# Designing a minibinder against a bacterial PIN domain-containing protein

The target is a bacterial PIN domain-containing protein.

Target sequence: MKDLYFPVPVFFDSDVMIAGSASANGASFALLQMAEFGLIKGHIPIQVLEECRRNLAKKLPGAITPFEKIVERCVKDVPILASALEAKACFLVTFNMKDYWPDNSIQLEVLTPGELLSRIRLAVSFDLL

Starting binder: MKKYSIKEKLELKKKIIKKMEDYKKRKVKELEKKSKKMSKKDLEELVEDIDSRMSKLLNVLFN

Computed backbone of the complex, before any changes:
Amino acid sequence: MKDLYFPVPVFFDSDVMIAGSASANGASFALLQMAEFGLIKGHIPIQVLEECRRNLAKKLPGAITPFEKIVERCVKDVPILASALEAKACFLVTFNMKDYWPDNSIQLEVLTPGELLSRIRLAVSFDLL
Amino acid sequence: MKKYSIKEKLELKKKIIKKMEDYKKRKVKELEKKSKKMSKKDLEELVEDIDSRMSKLLNVLFN
């Protein structure tokens, strides 16, 4: 389990980006707000970015404006693995853990949005001492 | 599971608050440059939105 530091690199899968842009609550939304404010360093693979734009335009156009504000603050990366090898520690956030069996022993930990938010709250909240 | 000392939590909290303040300062500067084309009401509404979202996020993180 990787130690937290701020701003830790966080790679967002498309399902997390869409869920957090479409809702003003929940763990995905909280993580995207953290990325917008610079509390975490959000990363979006270019292929994910283009897929998100197409899906939002077709299915949820009202979410496009909040989505683009977040994208403005995020690194638009080429392949996730190359970016992760340059970062000292990073997280990939997704709802679909089964699609991601990368080598977590090196530099990438795969979590759901709720799991990462809980990890962050454990580090900062005085109620969880 | 890693546990964090009170001292570690205070340092992380200071860093988080600092980054939020820096974000707000930057957005206020950007909006003031653009507000020559926008009303002061639009600027005030955006600042209120930023403050509201920051307050909600701080509550999520620290409570």

Every structure and binding outcome here is a computed prediction, and none has been measured.

## Round 1: K2N and M20W

Binder Lys2, in the opening loop, grazes target Asp3 and Leu122, while Met20, in helix 1, rests against target Phe37 and Leu39. Upon K2N and M20W, the complex is predicted to form less readily, so the starting design stays.

Asn2 hydrogen-bonds to the target backbone at Leu122 and Leu128, but Trp20 finds no lasting contact. The lost hydrophobic packing may outweigh the new bonds.

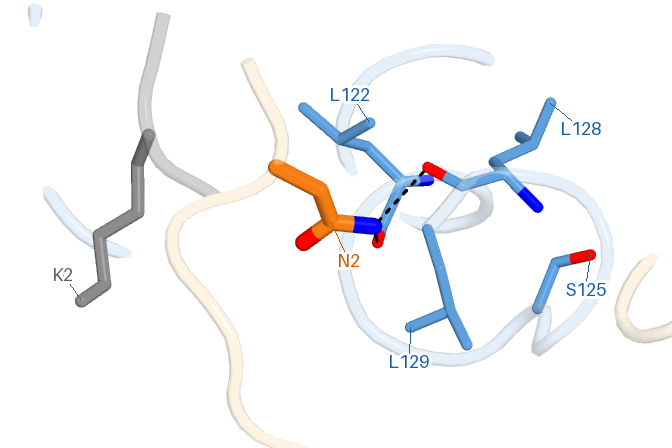
K2N near target Leu122, Ser125, Leu128 and Leu129, with the old binder laid onto the new pose, the old side chain gray, the new one orange and target residues blue. Throughout, dashed lines are the polar contacts of just the one model drawn; the text counts only contacts that most of the models share.

## Round 2: Y23L and R53K

Binder Tyr23, in helix 1, hydrogen-bonds to target Glu36. Arg53, in helix 2, forms a salt bridge with that glutamate and a hydrogen bond to target Gln33. Both lean on target Phe37. The model suggests that Y23L with R53K leaves affinity far lower, and the pair is dropped.

The variant cannot be placed reliably, so any explanation is tentative. Leucine lacks a hydroxyl, and lysine lacks arginine's broad hydrogen-bonding group, so both grips on Glu36 may suffer.

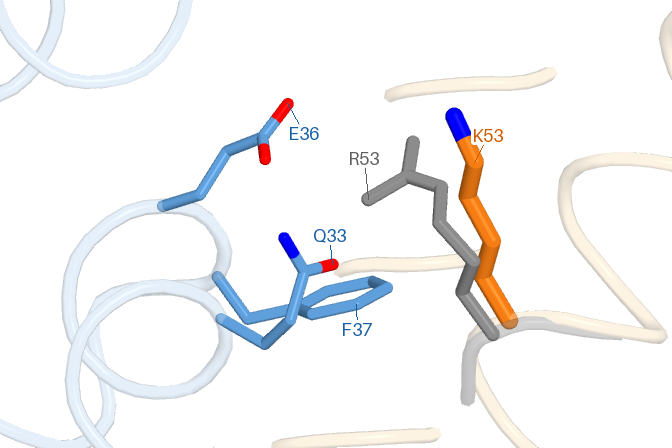
R53K beside target Gln33, Glu36 and Phe37.

## Round 3: L12Q and L57F

Binder Leu12, in helix 1, contacts target Phe6, Ala123 and Val124. Leu57, in helix 2, nestles among target Ala30, Gln33, Met34 and Phe37. The L12Q and L57F changes are predicted to hurt binding and are set aside.

Gln12 keeps only Phe6. Phe57 trades Ala30 for target Leu39, while binder Arg53 loses Gln33 and Phe37, and Val60 loses target Leu117. The polar amide may suit its hydrophobic patch poorly, and the ring may displace helix 2.

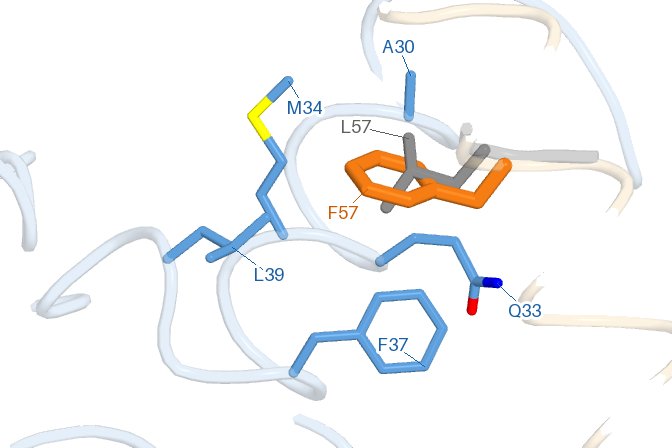
L57F among target Ala30, Gln33, Met34, Phe37 and Leu39.

## Round 4: L61R and F62L

At the end of helix 2, binder Leu61 touches target Met34. Phe62 lies against target Val124, and its backbone hydrogen-bonds to Ser125. When L61R and F62L are introduced, the modelled complex is much weaker, so neither is kept.

No dependable binding arrangement emerges. A charge beside Met34 could be costly, as could a smaller side chain against Val124.

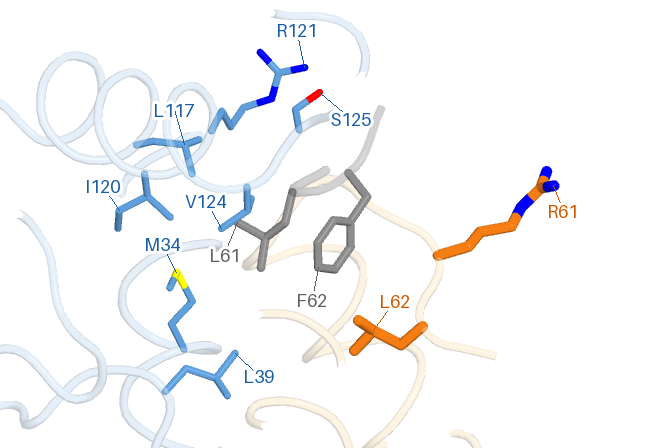
L61R and F62L, with the variant laid onto the earlier design's pose, near target Met34, Leu117, Arg121, Val124 and Ser125.

## Round 5: K13Q and K19F

In helix 1, binder Lys13 only brushes target Phe126, and Lys19 lies along target Pro7 and Leu39. Incorporating K13Q and K19F is expected to boost affinity, and this becomes the best design so far.

Gln13 hydrogen-bonds to the backbone of target Val124 and settles against Phe126. Phe19 keeps the lysine's contacts and adds target Phe6, which binder Ile16 now touches too. Binder Tyr4 gains a hydrogen bond to the backbone of target Leu4. An aromatic ring plausibly suits this nonpolar patch better than a charge, though either change could be responsible.

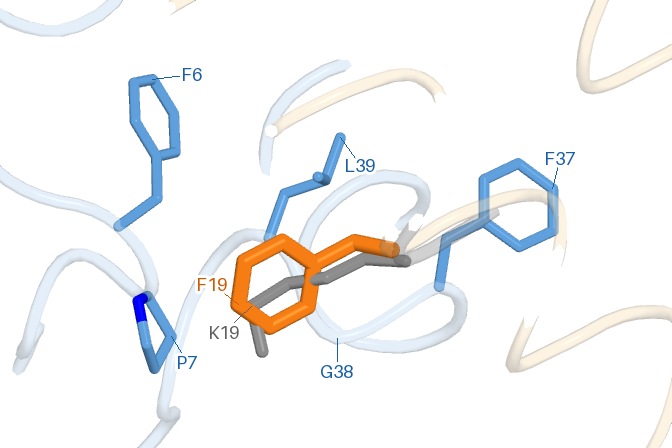
K19F beside target Phe6, Pro7, Phe37, Gly38 and Leu39.

## Round 6: I6K and L12K

Binder Ile6, early in helix 1, touches target Phe126, and Leu12 covers target Phe6, Ala123 and Val124. Upon I6K and L12K, the complex is predicted to form about as readily, and the best design so far stands.

Both lysines preserve those contacts, presumably through their hydrocarbon stems. Lys12 adds a salt bridge to target Asp3 and a hydrogen bond to the backbone of Leu4. Such bonds may only repay the cost of drawing a charge out of water.

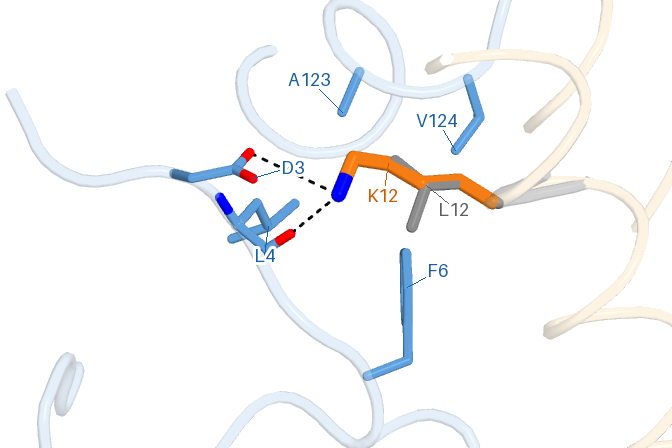
L12K beside target Asp3, Leu4, Phe6, Ala123 and Val124.

## Round 7: K9R and I16M

In helix 1, binder Lys9 hydrogen-bonds to the target backbone at Leu122 and Ser125, and touches Ala123 through Phe126 as well as Leu129. Ile16 contacts target Phe6, Leu39 and Val124. The model suggests that K9R with I16M leaves affinity roughly where it was, so neither is adopted.

Arg9 keeps the hydrogen bonds, though its packing narrows to Phe126 and Leu129. Met16 reaches the same partners as isoleucine. Each replacement seems to preserve the chemistry that matters.

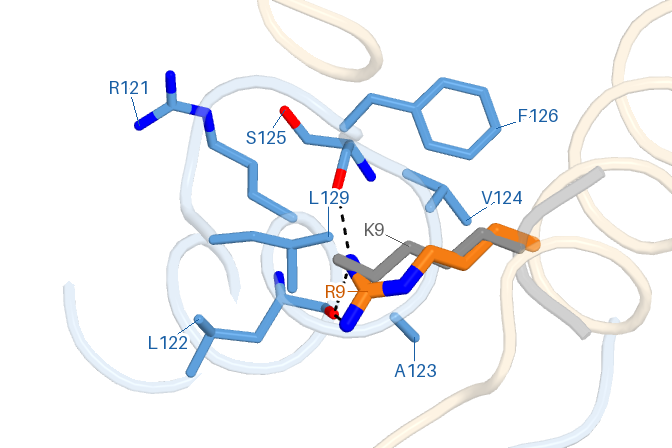
K9R beside target Arg121 through Phe126 and Leu129.

## Round 8: M54L and L57Y

In helix 2, binder Met54 touches target Phe37, and Leu57 sits among target Ala30, Gln33, Met34 and Phe37. The M54L and L57Y changes are computed to hurt binding and are discarded.

Leu54 retains Phe37, but Tyr57 loses Met34, and binder Val60 again parts from target Leu117. Both rings tried at position 57 accompany this loss, suggesting a site sized for leucine, although neither is tested alone.

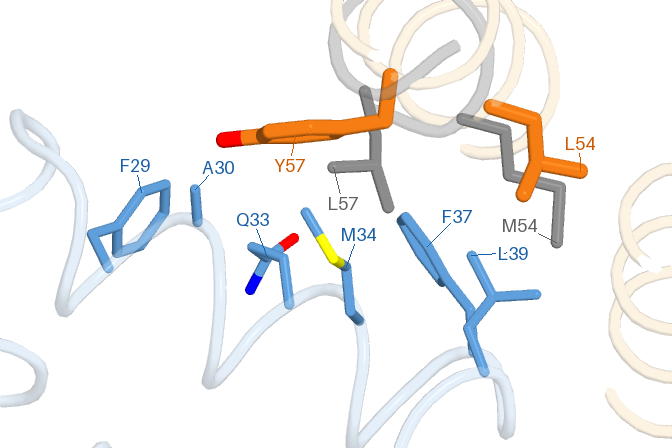
L57Y and M54L near target Phe29, Ala30, Gln33, Met34, Phe37 and Leu39.

## Round 9: Y23M and R26E

Binder Tyr23 hydrogen-bonds to target Glu36 and contacts Phe37 and Arg73. Arg26, a turn further along helix 1, sits near the like charge of Arg73. When Y23M and R26E are introduced, the predicted complex is weaker, and both are left behind.

Met23 still touches Phe37 and Arg73 but loses Glu36, which now forms a salt bridge with binder Lys27. Glu26 finds no stable partner, and binder Leu57 loses Phe37. Removing the repulsion apparently fails to make up for losing the tyrosine.

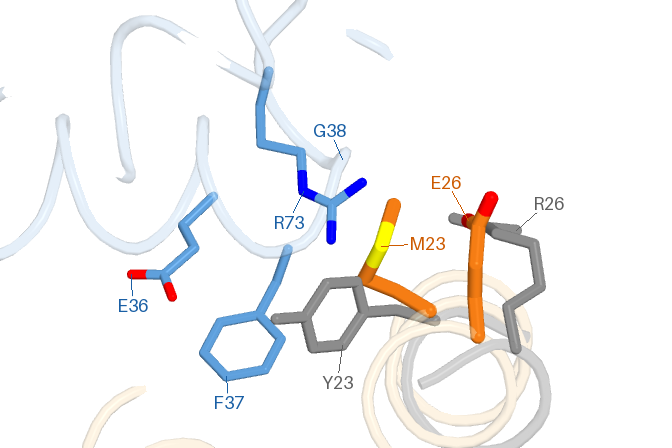
Y23M and R26E near target Glu36, Phe37, Gly38 and Arg73.

## Round 10: L10I and R53E

Binder Leu10, in helix 1, touches target Phe126. Arg53 bonds to target Gln33 and Glu36 and rests on Phe37, though it lies near positive Lys69. Incorporating L10I and R53E is expected to reduce affinity, so the pair is not retained.

Ile10 keeps Phe126, whereas Glu53 merely skims Gln33, Phe37 and Lys69. The charge reversal is the likelier cause, since it removes the hydrogen bond and salt bridge without pairing with Lys69.

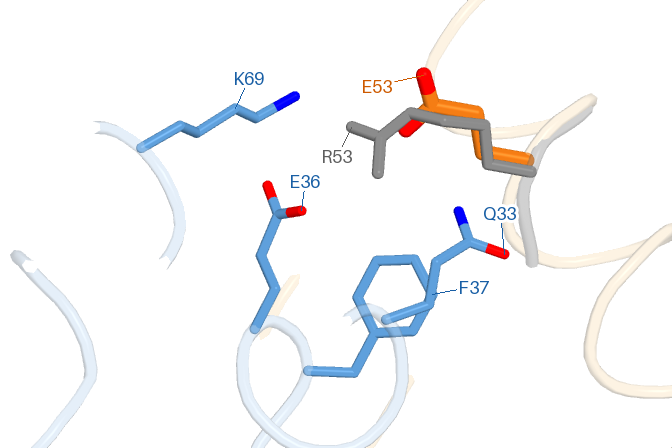
R53E near target Gln33, Glu36, Phe37 and Lys69.

## Round 11: L12V and K15W

Binder Leu12 spans target Phe6, Ala123 and Val124, while Lys15, also in helix 1, hardly reaches Phe6. Upon L12V and K15W, the complex is predicted to form far less readily, and neither change stays.

Val12 loses Ala123. Trp15 gains Phe6, but binder Phe19 loses it, Ile16 loses Val124, and Tyr4 loses its hydrogen bond to target Leu4. Tryptophan may crowd the patch, while valine may be too short to span it as leucine and lysine do.

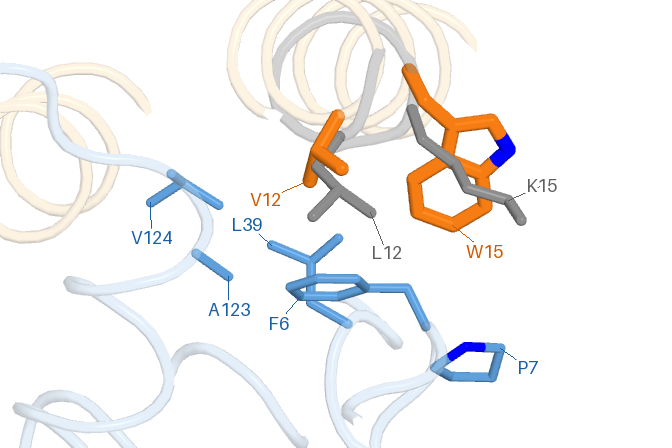
L12V and K15W near target Phe6, Pro7, Leu39, Ala123 and Val124.

## Round 12: V28I and K56A

Binder Val28, in helix 1, and Lys56, in helix 2, have no regular contact with the target. The model suggests that V28I with K56A leaves affinity about where it was, so the best design so far is unchanged.

Neither replacement engages the target, which probably explains the tolerance.

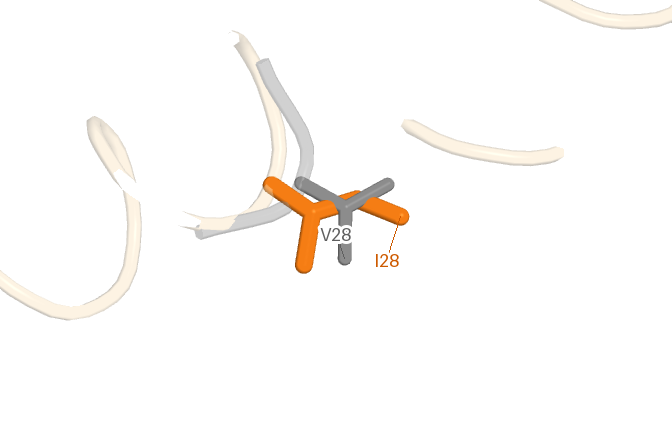
V28I, with no target residue close enough to be drawn.

## Round 13: K9E and Y23H

Binder Lys9 hydrogen-bonds to the target backbone at Leu122 and Ser125, and Tyr23 does so to target Glu36. The K9E and Y23H changes are predicted to hurt binding severely and are dropped.

The model gives no trustworthy placement. Unlike lysine and arginine, glutamate cannot donate hydrogen bonds to backbone carbonyls, and histidine may be too short to reach Glu36. Either could account for the loss.

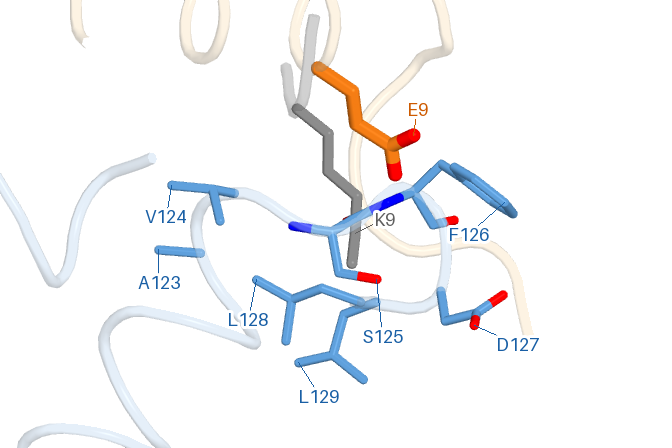
K9E near target Ala123 through Leu129.

## Round 14: I17L and K27E

Binder Ile17 and Lys27, both in helix 1, make no consistent contact with the target. When I17L and K27E are introduced, the modelled complex is tighter. This becomes the best design so far, retaining K13Q and K19F.

Leu17 remains unengaged, but Glu27 forms a salt bridge with target Lys69. An acid near this basic patch is the likelier source of the gain, though leucine could also help by stabilizing the helix.

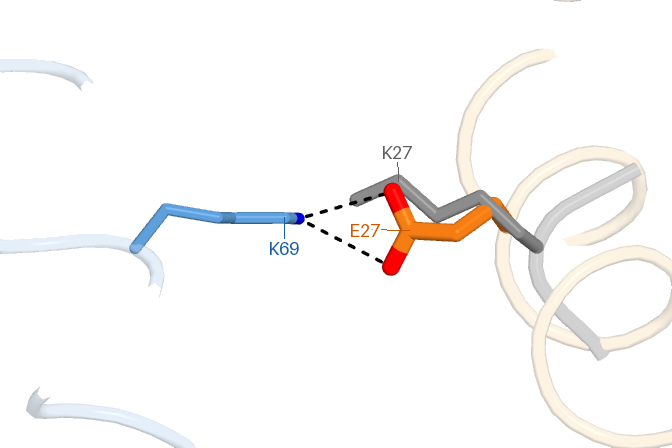
K27E beside target Lys69.

## Round 15: L12K and M20F

Binder Leu12 contacts target Phe6, Ala123 and Val124, while Met20 now only grazes target Phe37 and Leu39. Incorporating L12K and M20F is not expected to alter affinity appreciably, and neither is carried forward.

Lys12 repeats its round 6 contacts, and Phe20 fits against Phe37 and Leu39, as tryptophan did not. Binder Glu27 also gains a salt bridge with target Arg73. These added contacts do not explain the unchanged outcome.

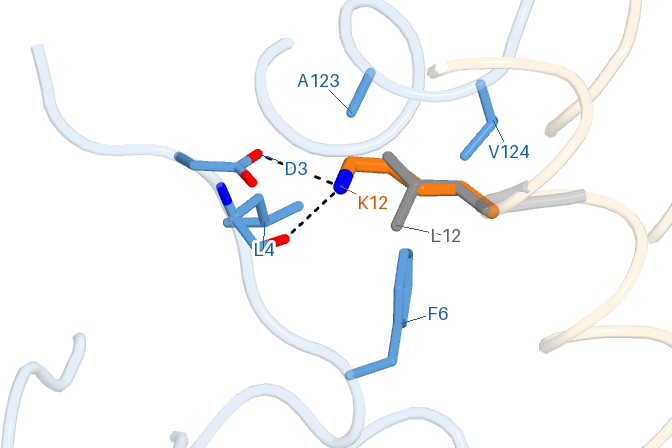
L12K near target Asp3, Leu4, Phe6, Ala123 and Val124.

## Round 16: Y23Q and F62R

Binder Tyr23 engages target Glu36 and Phe37, while Phe62 meets target Val124 and Ser125. Upon Y23Q and F62R, the complex is predicted to form much less readily, so the best design so far remains.

How this variant would sit is uncertain. Glutamine can hydrogen-bond but offers Phe37 no ring, and arginine would bring a charge to nonpolar Val124. Both aromatic residues may matter.

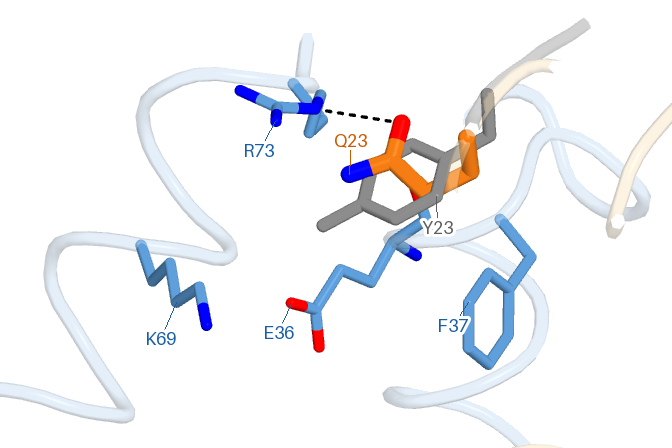
Y23Q near target Glu36, Phe37, Lys69 and Arg73.

## Round 17: Y23I and E27D

Binder Tyr23 hydrogen-bonds to target Glu36 and leans on Phe37, and Glu27 pairs with target Lys69. The model suggests that Y23I with E27D leaves affinity far lower, and the pair is discarded.

Ile23 keeps only Phe37, and Asp27 pairs with target Arg73 instead. Further away, binder Tyr4 loses its hydrogen bond to target Leu4, and Lys9 loses target Ala123 and Val124. Losing the hold on Glu36 may shift the whole helix, though the shorter acid could contribute.

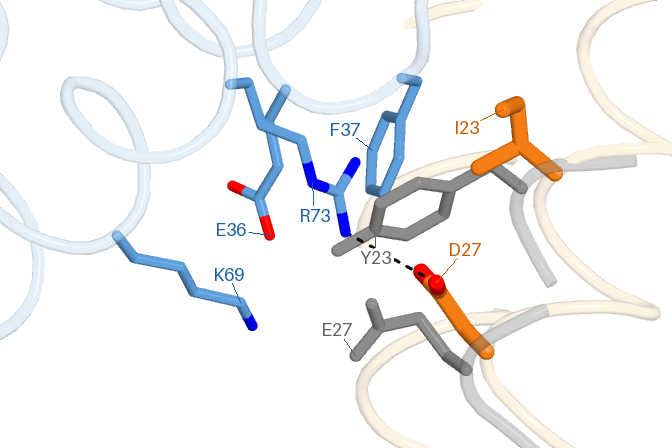
Y23I and E27D near target Glu36, Phe37, Lys69 and Arg73.

## The final design

The best design overall comes from round 14 and carries K13Q, I17L, K19F and K27E. It is predicted to bind better than the start, with a confidently modelled interface.

Final binder: MKKYSIKEKLELQKKILKFMEDYKKREVKELEKKSKKMSKKDLEELVEDIDSRMSKLLNVLFN

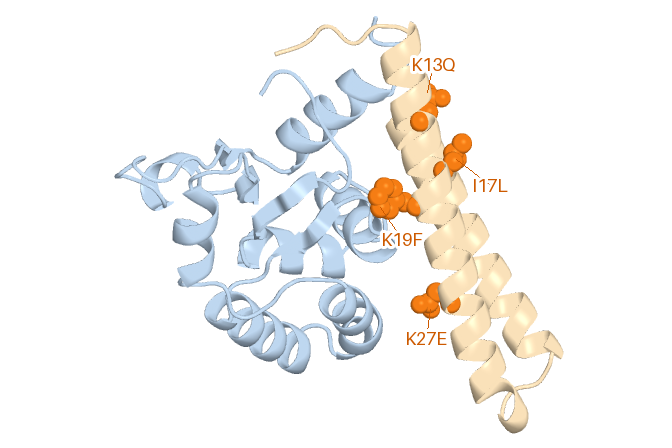
The whole final complex, with the target pale blue, the binder pale orange and side chains that differ from the start as orange spheres.

## What this target wants from a binder

The changes all come in pairs, so preferences at single positions are inferences.

Along helix 1, the predictions favor hydrogen-bond donors facing the target backbone from Leu122 to Ser125: lysine or arginine at binder position 9, and glutamine at 13. The nonpolar surface around target Phe6, Pro7, Leu39 and Val124 suits leucine or lysine at 12, isoleucine or methionine at 16, and phenylalanine at 19.

Around target Glu36 and Phe37, they favor binder Tyr23 and Arg53, which combine polar bonds with packing. Every variant replacing either is predicted to bind worse. Nearby, glutamate at binder position 27 complements target Lys69. Helix 2 appears best served by Leu57 and Leu61 against target Met34, and Phe62 against target Val124.

The predictions argue against tryptophan at binder positions 15 and 20, glutamine or valine at 12, aromatic rings at 57, acids at 9 and 53, and arginine at 61 or 62.